# Minibinder mutants against a Marinifilaceae shikimate kinase

Target, shikimate kinase from Marinifilaceae: MRIFLVGYMGSGKSRWGKMIANHYGLRFIDLDTHIEEREGITIPEIFAKYNEEGFREREKRALQSIGDIDNVIIATGGGAPCFNNNMQEMNSLGETLYIEGTPELLRDRITSSKTERPLVKNYSQDELLEYIQNHLNSRKPFYEQAKYKIVTGDLELENFIQILDPIINSLNQQV

Starting binder: MSEFEEFVKNISSDTMFEVLYYIEEYMDDETKQKALLEFLENLLKNIPEELKKFNKKFVAVVKDQIEVIKKKLQ

Predicted starting complex, target first:
């Protein structure tokens, strides 16, 4: 059983992924952390050393390696579904859940989690909103290929459990 | 390293924002702070002057990220 969380930056994939994994007694993997462990350097360093195409190839290889792991919740970076047919790969490897947020909510989460951070200091709230809206619009067609969707906002763990219980119970009956 | 010049020269606005977002997420991770500081200082040192004019916000964010990390490492 593999459950992939997809969505834009600020949707809470890693936070919810950890909580979901803990609730079901599943392993948790952050795909970005997994990429860095495989490469021995940080993602910004990978971008600089190998440019975007090189990072996306390493992202794809790290995703493929998840096929050797079972009983896992995987949080993916915001770009991972959008390149190299990775969304198709994830749908073939397991279940996919899109955590959808509005541009305003995503901006608010990005800026509130970045108190005393240079992005907040150097970009206005309106600049960030416009950027996020345009960027999300280009990425949303990939996220919408997920098998399941939940709209973030006033979410609690119970909201995820309501979606995931039928899925996980069905998979466990096949074991 | 010459890779920094190529990276900055070819960086799209989407890639730039994504890289800056990753850096912002890593600034609170004390296991990554030293490596990140070295990366950012090398990046800033190796940006050609003509590209600094093109990517003023990128350069400004990088400079501020360096100062934040230095403060955390004191």
């Amino acid at each position: 059983m593999r459950i992939f969380l997809v969505g834009y930056m600020g949707s809470g994939k890693s936070r919810w992924g950890k909580m979901i994994a803990n609730h079901y007694g599943l392993r948790f993997i952050d795909l970005d952390t997994h990429i860095e462990e495989r490469e021995g350097i940080t993602i910004p360093e990978i971008f600089a050393k190998y440019n975007e195409e090189g990072f996306r190839e390493r992202e794809k290889r790290a995703l493929q390696s998840i096929g050797d792991i079972d009983n896992v919740i995987i949080a993916t970076g915001g770009g991972a579904p959008c390149f190299n047919n990775n969304m198709q790969e994830m749908n073939s490897l397991g279940e996919t859940l899109y955590i959808e947020g509005t541009p305003e909510l995503l901006r608010d989460r990005i800026t509130s989690s970045k108190t005393e951070r240079p992005l907040v200091k150097n970009y206005s709230q309106d600049e960030l909103l416009e950027y996020i809206q345009n960027h999300l619009n280009s990425r949303k067609p990939f996220y919408e290929q997920a098998k399941y969707k939940i709209v973030t906002g006033d979410l609690e763990l119970e909201n995820f459990i309501q979606i995931l219980d039928p899925i996980i119970n069905s998979l466990n009956q096949q074991v | 390293m010459s890779e920094f010049e190529e990276f900055v020269k070819n960086i799209s606005s989407d890639t730039m924002f994504e890289v800056l977002y990753y850096i912002e997420e890593y600034m609170d991770d004390e296991t990554k702070q030293k490596a990140l500081l070295e990366f950012l200082e090398n990046l800033l040192k190796n940006i050609p002057e003509e590209l600094k004019k093109f990517n003023k916000k990128f350069v400004a964010v990088v400079k501020d990220q360096i100062e934040v990390i230095k403060k955390k490492l004191q």

All structures were modelled, and each mutation's effect on binding was inferred from those models rather than measured.

## 1. Val19Ile + Glu24Ala

Binder Val19 rested on target Phe47, and binder Glu24 lay along the target's Arg117–Leu119 loop. The mutant was predicted to impair binding. Ile19 still met Phe47, but Ala24 only grazed target Ser113, and binder Glu25 lost its salt bridge to Arg117. Alanine was probably too short to hold the loop.

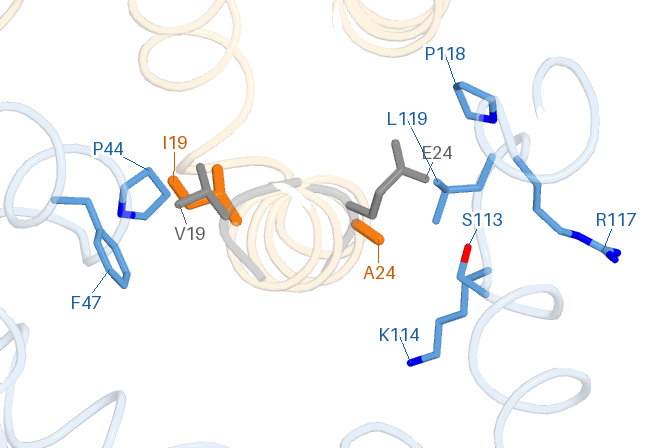
Glu24Ala and Val19Ile near target Phe47 and Arg117–Leu119, with old side chains gray, new ones orange and target residues blue. The close-ups each come from a single predicted structure, whose polar contacts are dashed; the text counts only contacts that most of the models share.

## 2. Tyr21Lys + Ala60Tyr

Binder Tyr21 packed against target Met9 and Ile110, while binder Ala60 brushed target Asn122. Predicted binding was sharply reduced, and the complex could not be modelled reliably. Lysine may have suited the hydrophobic patch poorly, or the bulky Tyr60 may have lacked room.

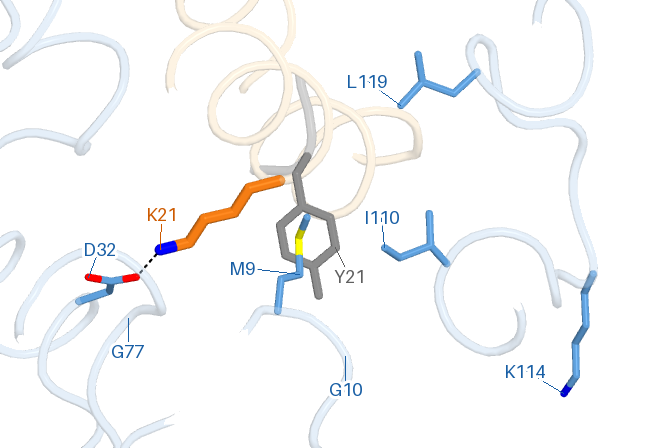
Tyr21Lys beside target Met9, Ile110 and Leu119.

## 3. Glu3Gln + Phe39Leu

Binder Glu3 touched target Lys49, and binder Phe39 covered target Pro44, Glu45 and Ala48. The pair was predicted to impair binding severely. Gln3 made no lasting contact, and Leu39 met Pro44 and Phe47 instead. Losing either the ring's broad surface or the negative charge near Lys49 could have been responsible.

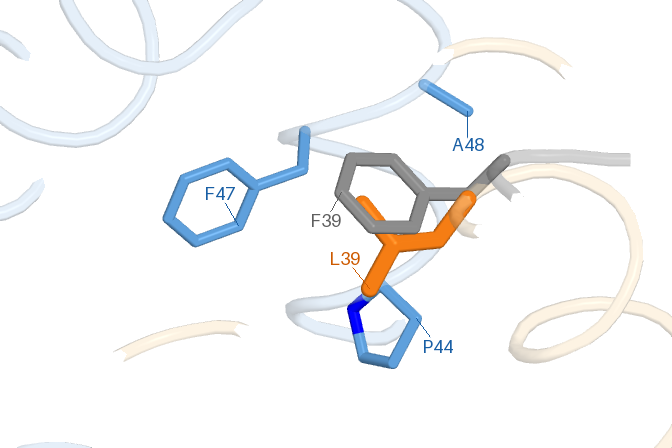
Phe39Leu by target Pro44, Phe47 and Ala48, with the old binder laid onto the new pose.

## 4. Glu24Leu + Glu25Asp

Binder Glu24 lay against target Arg117, Pro118 and Leu119, and binder Glu25 formed a salt bridge with Arg117. Predicted binding fell steeply. Leu24 only skimmed target Ile110 and Leu119, and Asp25 lost steady contact. The arginine-bearing loop seemed to need glutamate's charge and reach: leucine has no charge, and aspartate is one carbon shorter.

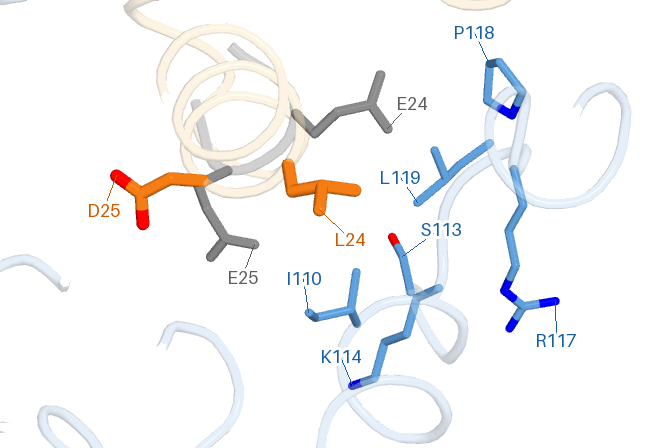
Glu24Leu and Glu25Asp near target Ile110, Arg117, Pro118 and Leu119.

## 5. Glu24Leu + Tyr26Ala

Binder Glu24 contacted the target's Arg117 loop. Binder Tyr26 hydrogen-bonded to target Glu36 and packed on Thr42 and Pro44. Predicted binding was reduced. Neither new residue held the target, the binder shifted, and its Glu25 salt bridge disappeared. Giving up polar anchors on separate parts of the target probably loosened the pose.

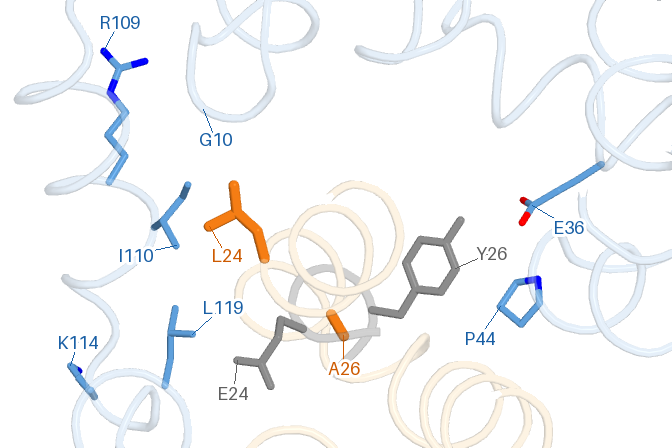
Glu24Leu and Tyr26Ala with target Glu36, Pro44, Ile110 and Leu119.

## 6. Phe17Tyr + Asp64Glu

Binder Phe17 sat among target Met9, Leu128 and Tyr131. Binder Asp64 touched target Pro118 and hydrogen-bonded to Asn122. Although chemically conservative, the mutations were predicted to impair binding greatly, leaving no dependable pose. An added hydroxyl may have fitted poorly in the hydrophobic pocket, though the longer acid could also have contributed.

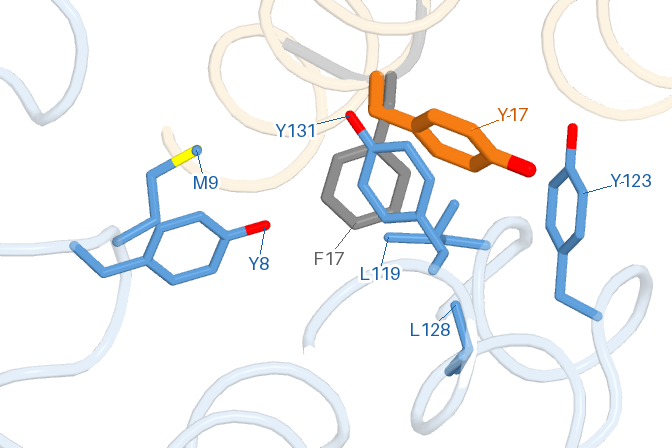
Phe17Tyr among target Met9, Leu128 and Tyr131.

## 7. Glu3Trp + Phe17Arg

Binder Glu3 lay against target Lys49, and binder Phe17 occupied the target's Met9, Leu128 and Tyr131 pocket. Predicted binding dropped heavily, and the binder's placement became uncertain. Burying a charge among nonpolar side chains is costly, which made Arg17 a plausible cause, but Trp3 was not tested separately.

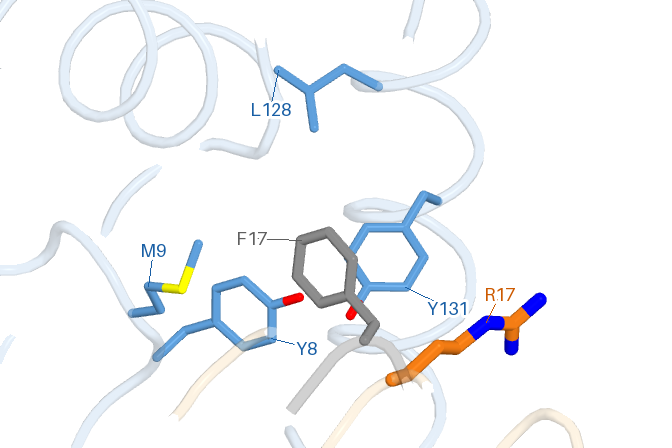
Phe17Arg with target Met9, Leu128 and Tyr131.

## 8. Met16Gln + Phe17Asp

Binder Met16 grazed target Tyr123, next to the target pocket filled by binder Phe17. This mutant was predicted to impair binding. Gln16 had no stable contact, Asp17 barely reached target Tyr131, and binder Asp14 lost its hydrogen bond to that tyrosine. A short, charged side chain apparently could not replace the ring's packing.

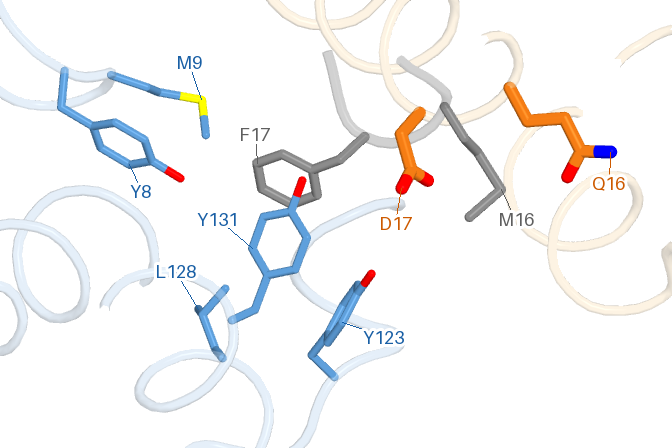
Phe17Asp and Met16Gln near target Met9, Tyr123, Leu128 and Tyr131.

## 9. Ala60Ser + Val61Gln

Binder Ala60 lightly touched target Asn122, and binder Val61 packed on target Pro118, Asn122 and Tyr123. Predicted binding was reduced. Ser60 made no steady contact. Gln61 kept Pro118 and hydrogen-bonded to Asn122 but left Tyr123, while binder Lys57 lost its salt bridge to target Glu127. The new hydrogen bond probably did not repay the lost nonpolar packing.

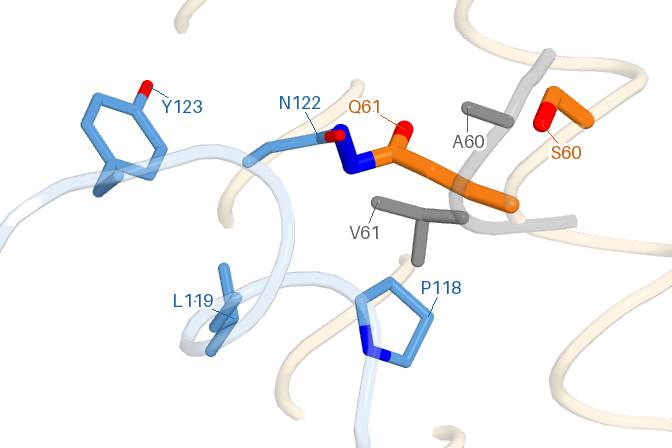
Val61Gln and Ala60Ser beside target Pro118, Asn122 and Tyr123.

## 10. Glu24Arg + Val61Ala

Binder Glu24 and Val61 both touched target Pro118, with Glu24 also on Arg117 and Val61 on Tyr123. The prediction was for much weaker binding. The pose moved, leaving Arg24 against Arg117 alone and Ala61 on target Leu119 and Asn122. Like charges and a smaller hydrophobic side chain may both have weakened the hold on this loop.

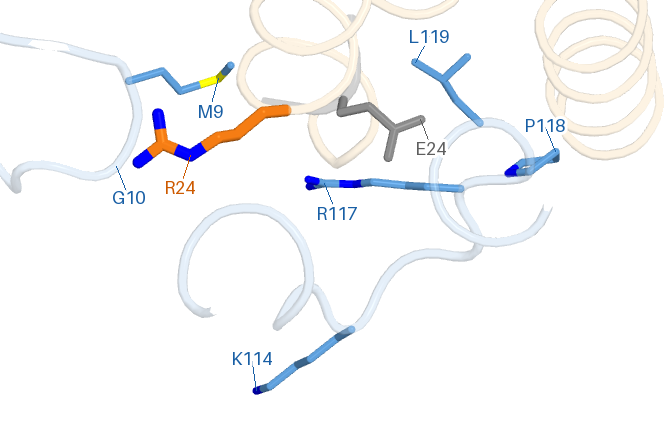
Glu24Arg near target Arg117, Pro118 and Leu119.

## 11. Thr15Arg + Tyr21Asn

Binder Thr15 packed on target Phe47 and hydrogen-bonded to Glu52, while binder Tyr21 covered target Met9 and Ile110. Predicted binding was strongly reduced, with no trustworthy model of the complex. Arginine may have been too large for threonine's place despite the nearby acid, and asparagine offers little hydrophobic surface.

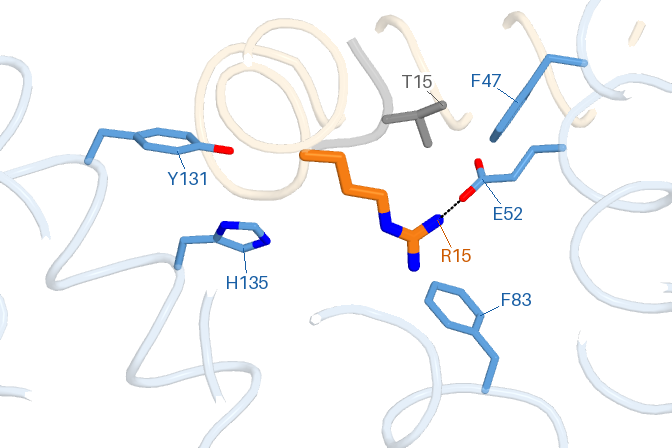
Thr15Arg near target Phe47 and Glu52.

## 12. Leu36His + Lys72Glu

Neither Leu36 nor Lys72 of the binder had a steady contact with the target. The mutant was predicted to improve binding and became the parent. His36 packed on target Thr42 and Pro44, while Glu72 stayed out of the interface. Binder Glu18 gained packing on target Met9 and His135, and binder Val19 on Pro44, although binder Tyr26 lost its hydrogen bond to target Glu36. Histidine's partly polar ring plausibly suited the threonine and proline surface, but an indirect effect of Glu72 could not be excluded.

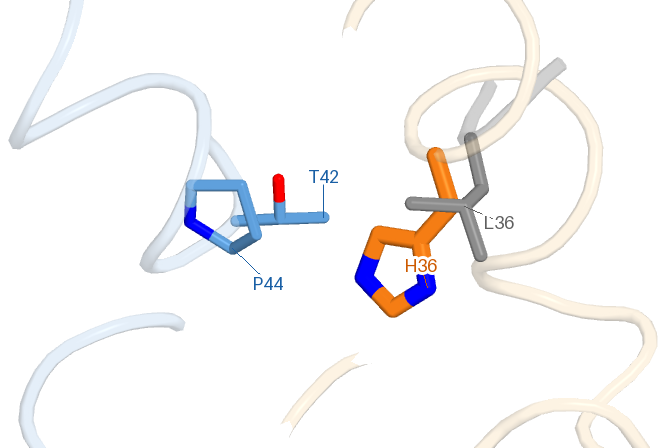
Leu36His beside target Thr42 and Pro44.

## 13. Val19Ile + Val61Ile

In the new parent, binder Val19 touched target Pro44 and Phe47, and binder Val61 touched target Pro118, Leu119, Asn122 and Tyr123. Predicted binding was improved, and both mutations were carried forward. Ile19 kept the same partners, and Ile61 kept all but Asn122. With no new partners to explain the gain, the extra carbon may simply have filled one or both sites more snugly. The result also pointed to Glu24Ala as the likelier liability in mutant 1.

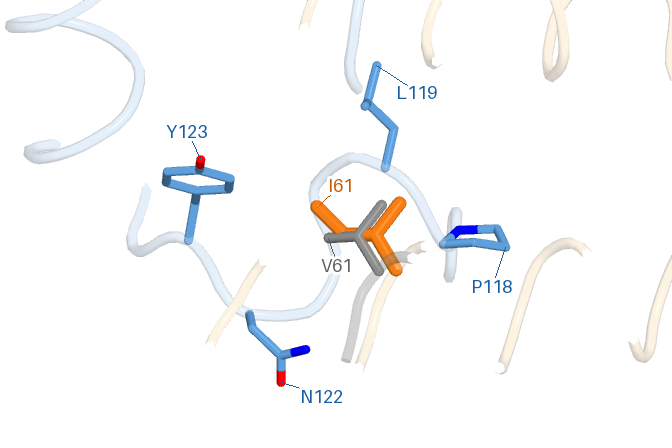
Val61Ile with target Pro118, Leu119, Asn122 and Tyr123.

## 14. Ser13Phe + Glu67Lys

Binder Ser13 and Glu67 both lacked stable target contacts. Predicted binding was greatly reduced. Lys67 remained unengaged, while Phe13 packed on target Tyr123 and Tyr131. However, binder Phe17 lost Tyr123, and binder Glu18 lost target His135. The added ring may have crowded existing anchors, though the charge reversal could also have mattered.

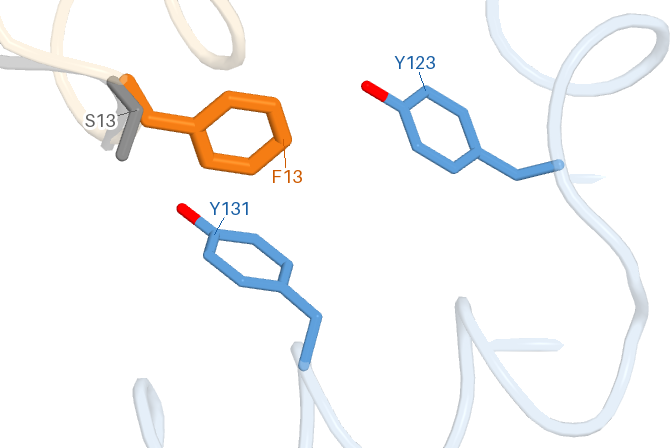
Ser13Phe next to target Tyr123 and Tyr131.

## 15. Glu24Phe + Phe39Tyr

Binder Glu24 now formed a salt bridge with target Arg117 and a hydrogen bond to the Leu119 backbone. Binder Phe39 lay on target Pro44 and Ala48. These mutations were predicted to impair binding severely, and no reliable pose emerged. Phenylalanine can make neither of glutamate's polar bonds, and Tyr39 may have added an unwelcome hydroxyl to a nonpolar patch.

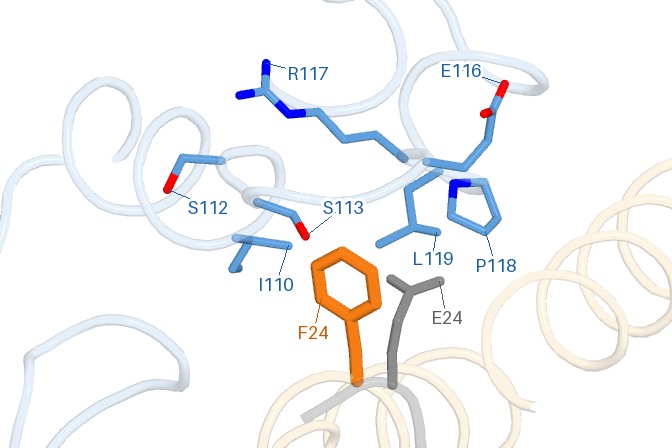
Glu24Phe beside target Arg117, Pro118 and Leu119.

## 16. Phe54His + Ala60Asn

Binder Phe54 had no lasting target contact, and binder Ala60 only brushed target Asn122. Predicted binding was essentially unchanged, so the parent was kept. His54 stayed unengaged and Asn60 barely reached Asn122, suggesting that both positions were peripheral enough to accept these polar residues.

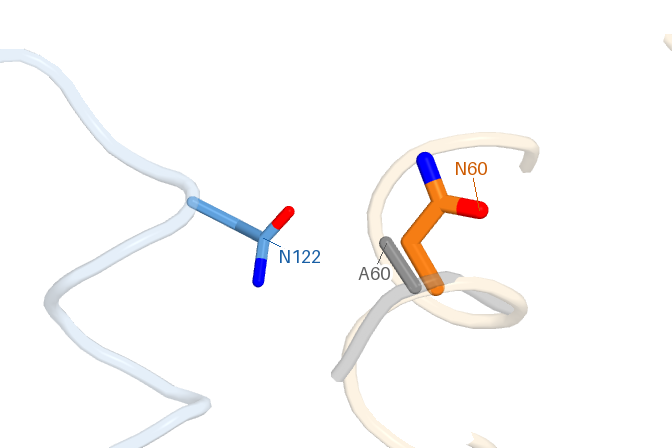
Ala60Asn near target Asn122.

## 17. Glu18Ala + Tyr22Arg

Binder Glu18 packed on target Met9 and His135 and formed a salt bridge with Arg139. Binder Tyr22 lay on target Asp32, Ile43 and Pro44 and hydrogen-bonded to Glu36. Predicted binding fell markedly. Ala18 lost steady contact, while Arg22 gained a salt bridge to Glu36 but left Pro44. That new ion pair apparently could not offset the loss of the Arg139 bridge and the ring's packing.

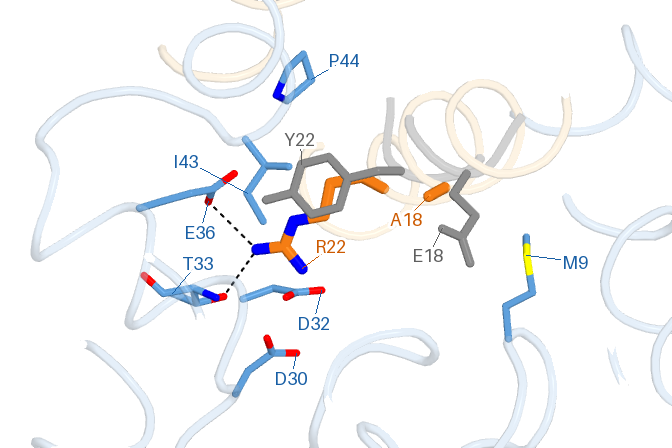
Tyr22Arg and Glu18Ala with target Met9, Asp32, Glu36, Ile43 and Pro44.

## 18. Phe58Tyr + Gln65Met

Binder Phe58 made no steady target contact, and binder Gln65 rested on target Pro118. Predicted binding stayed about the same, and the mutations were not kept. Tyr58 hydrogen-bonded to target Tyr123, and Met65 reached Leu119 as well as Pro118. Binder Lys57 lost its packing on Tyr123, so gains and losses may have cancelled.

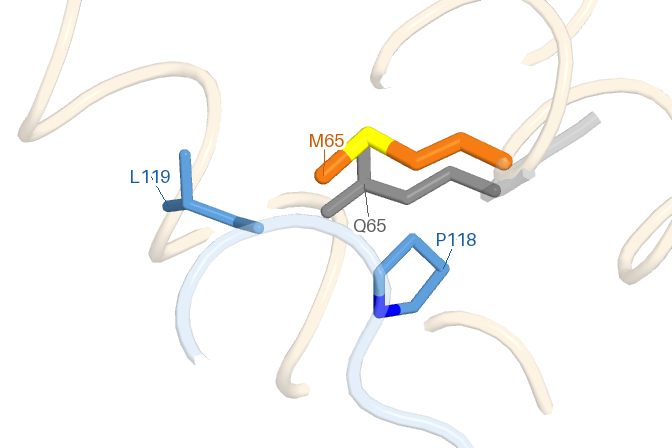
Gln65Met beside target Pro118 and Leu119.

## The best design and what the target favors

Mutant 13 was the best overall, carrying Val19Ile + Leu36His + Val61Ile + Lys72Glu. Its interface was modelled with confidence, and its predicted binding was far better than the starting binder's.

Final binder: MSEFEEFVKNISSDTMFEILYYIEEYMDDETKQKAHLEFLENLLKNIPEELKKFNKKFVAIVKDQIEVIKKELQ

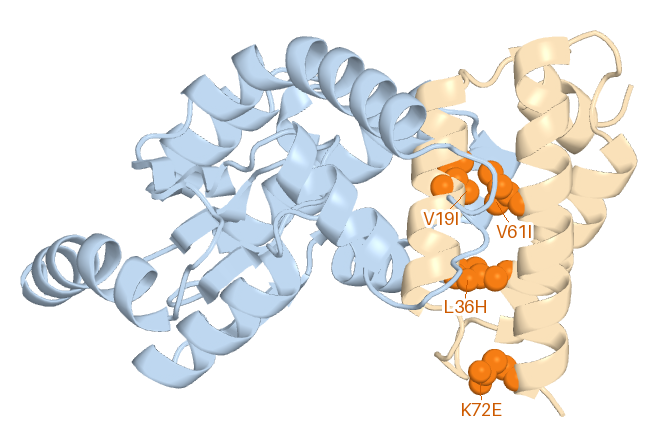
The final complex, with the target pale blue, the binder pale orange and side chains that differ from the start as orange spheres.

Because mutations came in pairs, each position's role remained an inference. The predictions favored a second helix with aromatic anchors: binder Phe17 among target Met9, Leu128 and Tyr131, Tyr21 on target Met9 and Ile110, and Tyr22 on target Ile43 and Pro44. They also favored glutamates at binder positions 24 and 25 for target Arg117, and at 18 for target Arg139. Binder Asp14 and Thr15 supplied hydrogen bonds to target Tyr131 and Glu52.

Around that core, the models preferred close packing from binder Ile19, His36 and Phe39 near target Pro44, and from binder Ile61 on target Pro118, Leu119 and Tyr123. Binder positions 54, 58, 60 and 65 tolerated some substitutions without benefit.

The predictions argued against polar or charged replacements for the aromatic anchors, against removing, shortening or reversing the interface glutamates, and possibly against extra bulk at binder position 13. A new hydrogen bond or salt bridge did not improve predicted binding when established contacts were lost alongside it.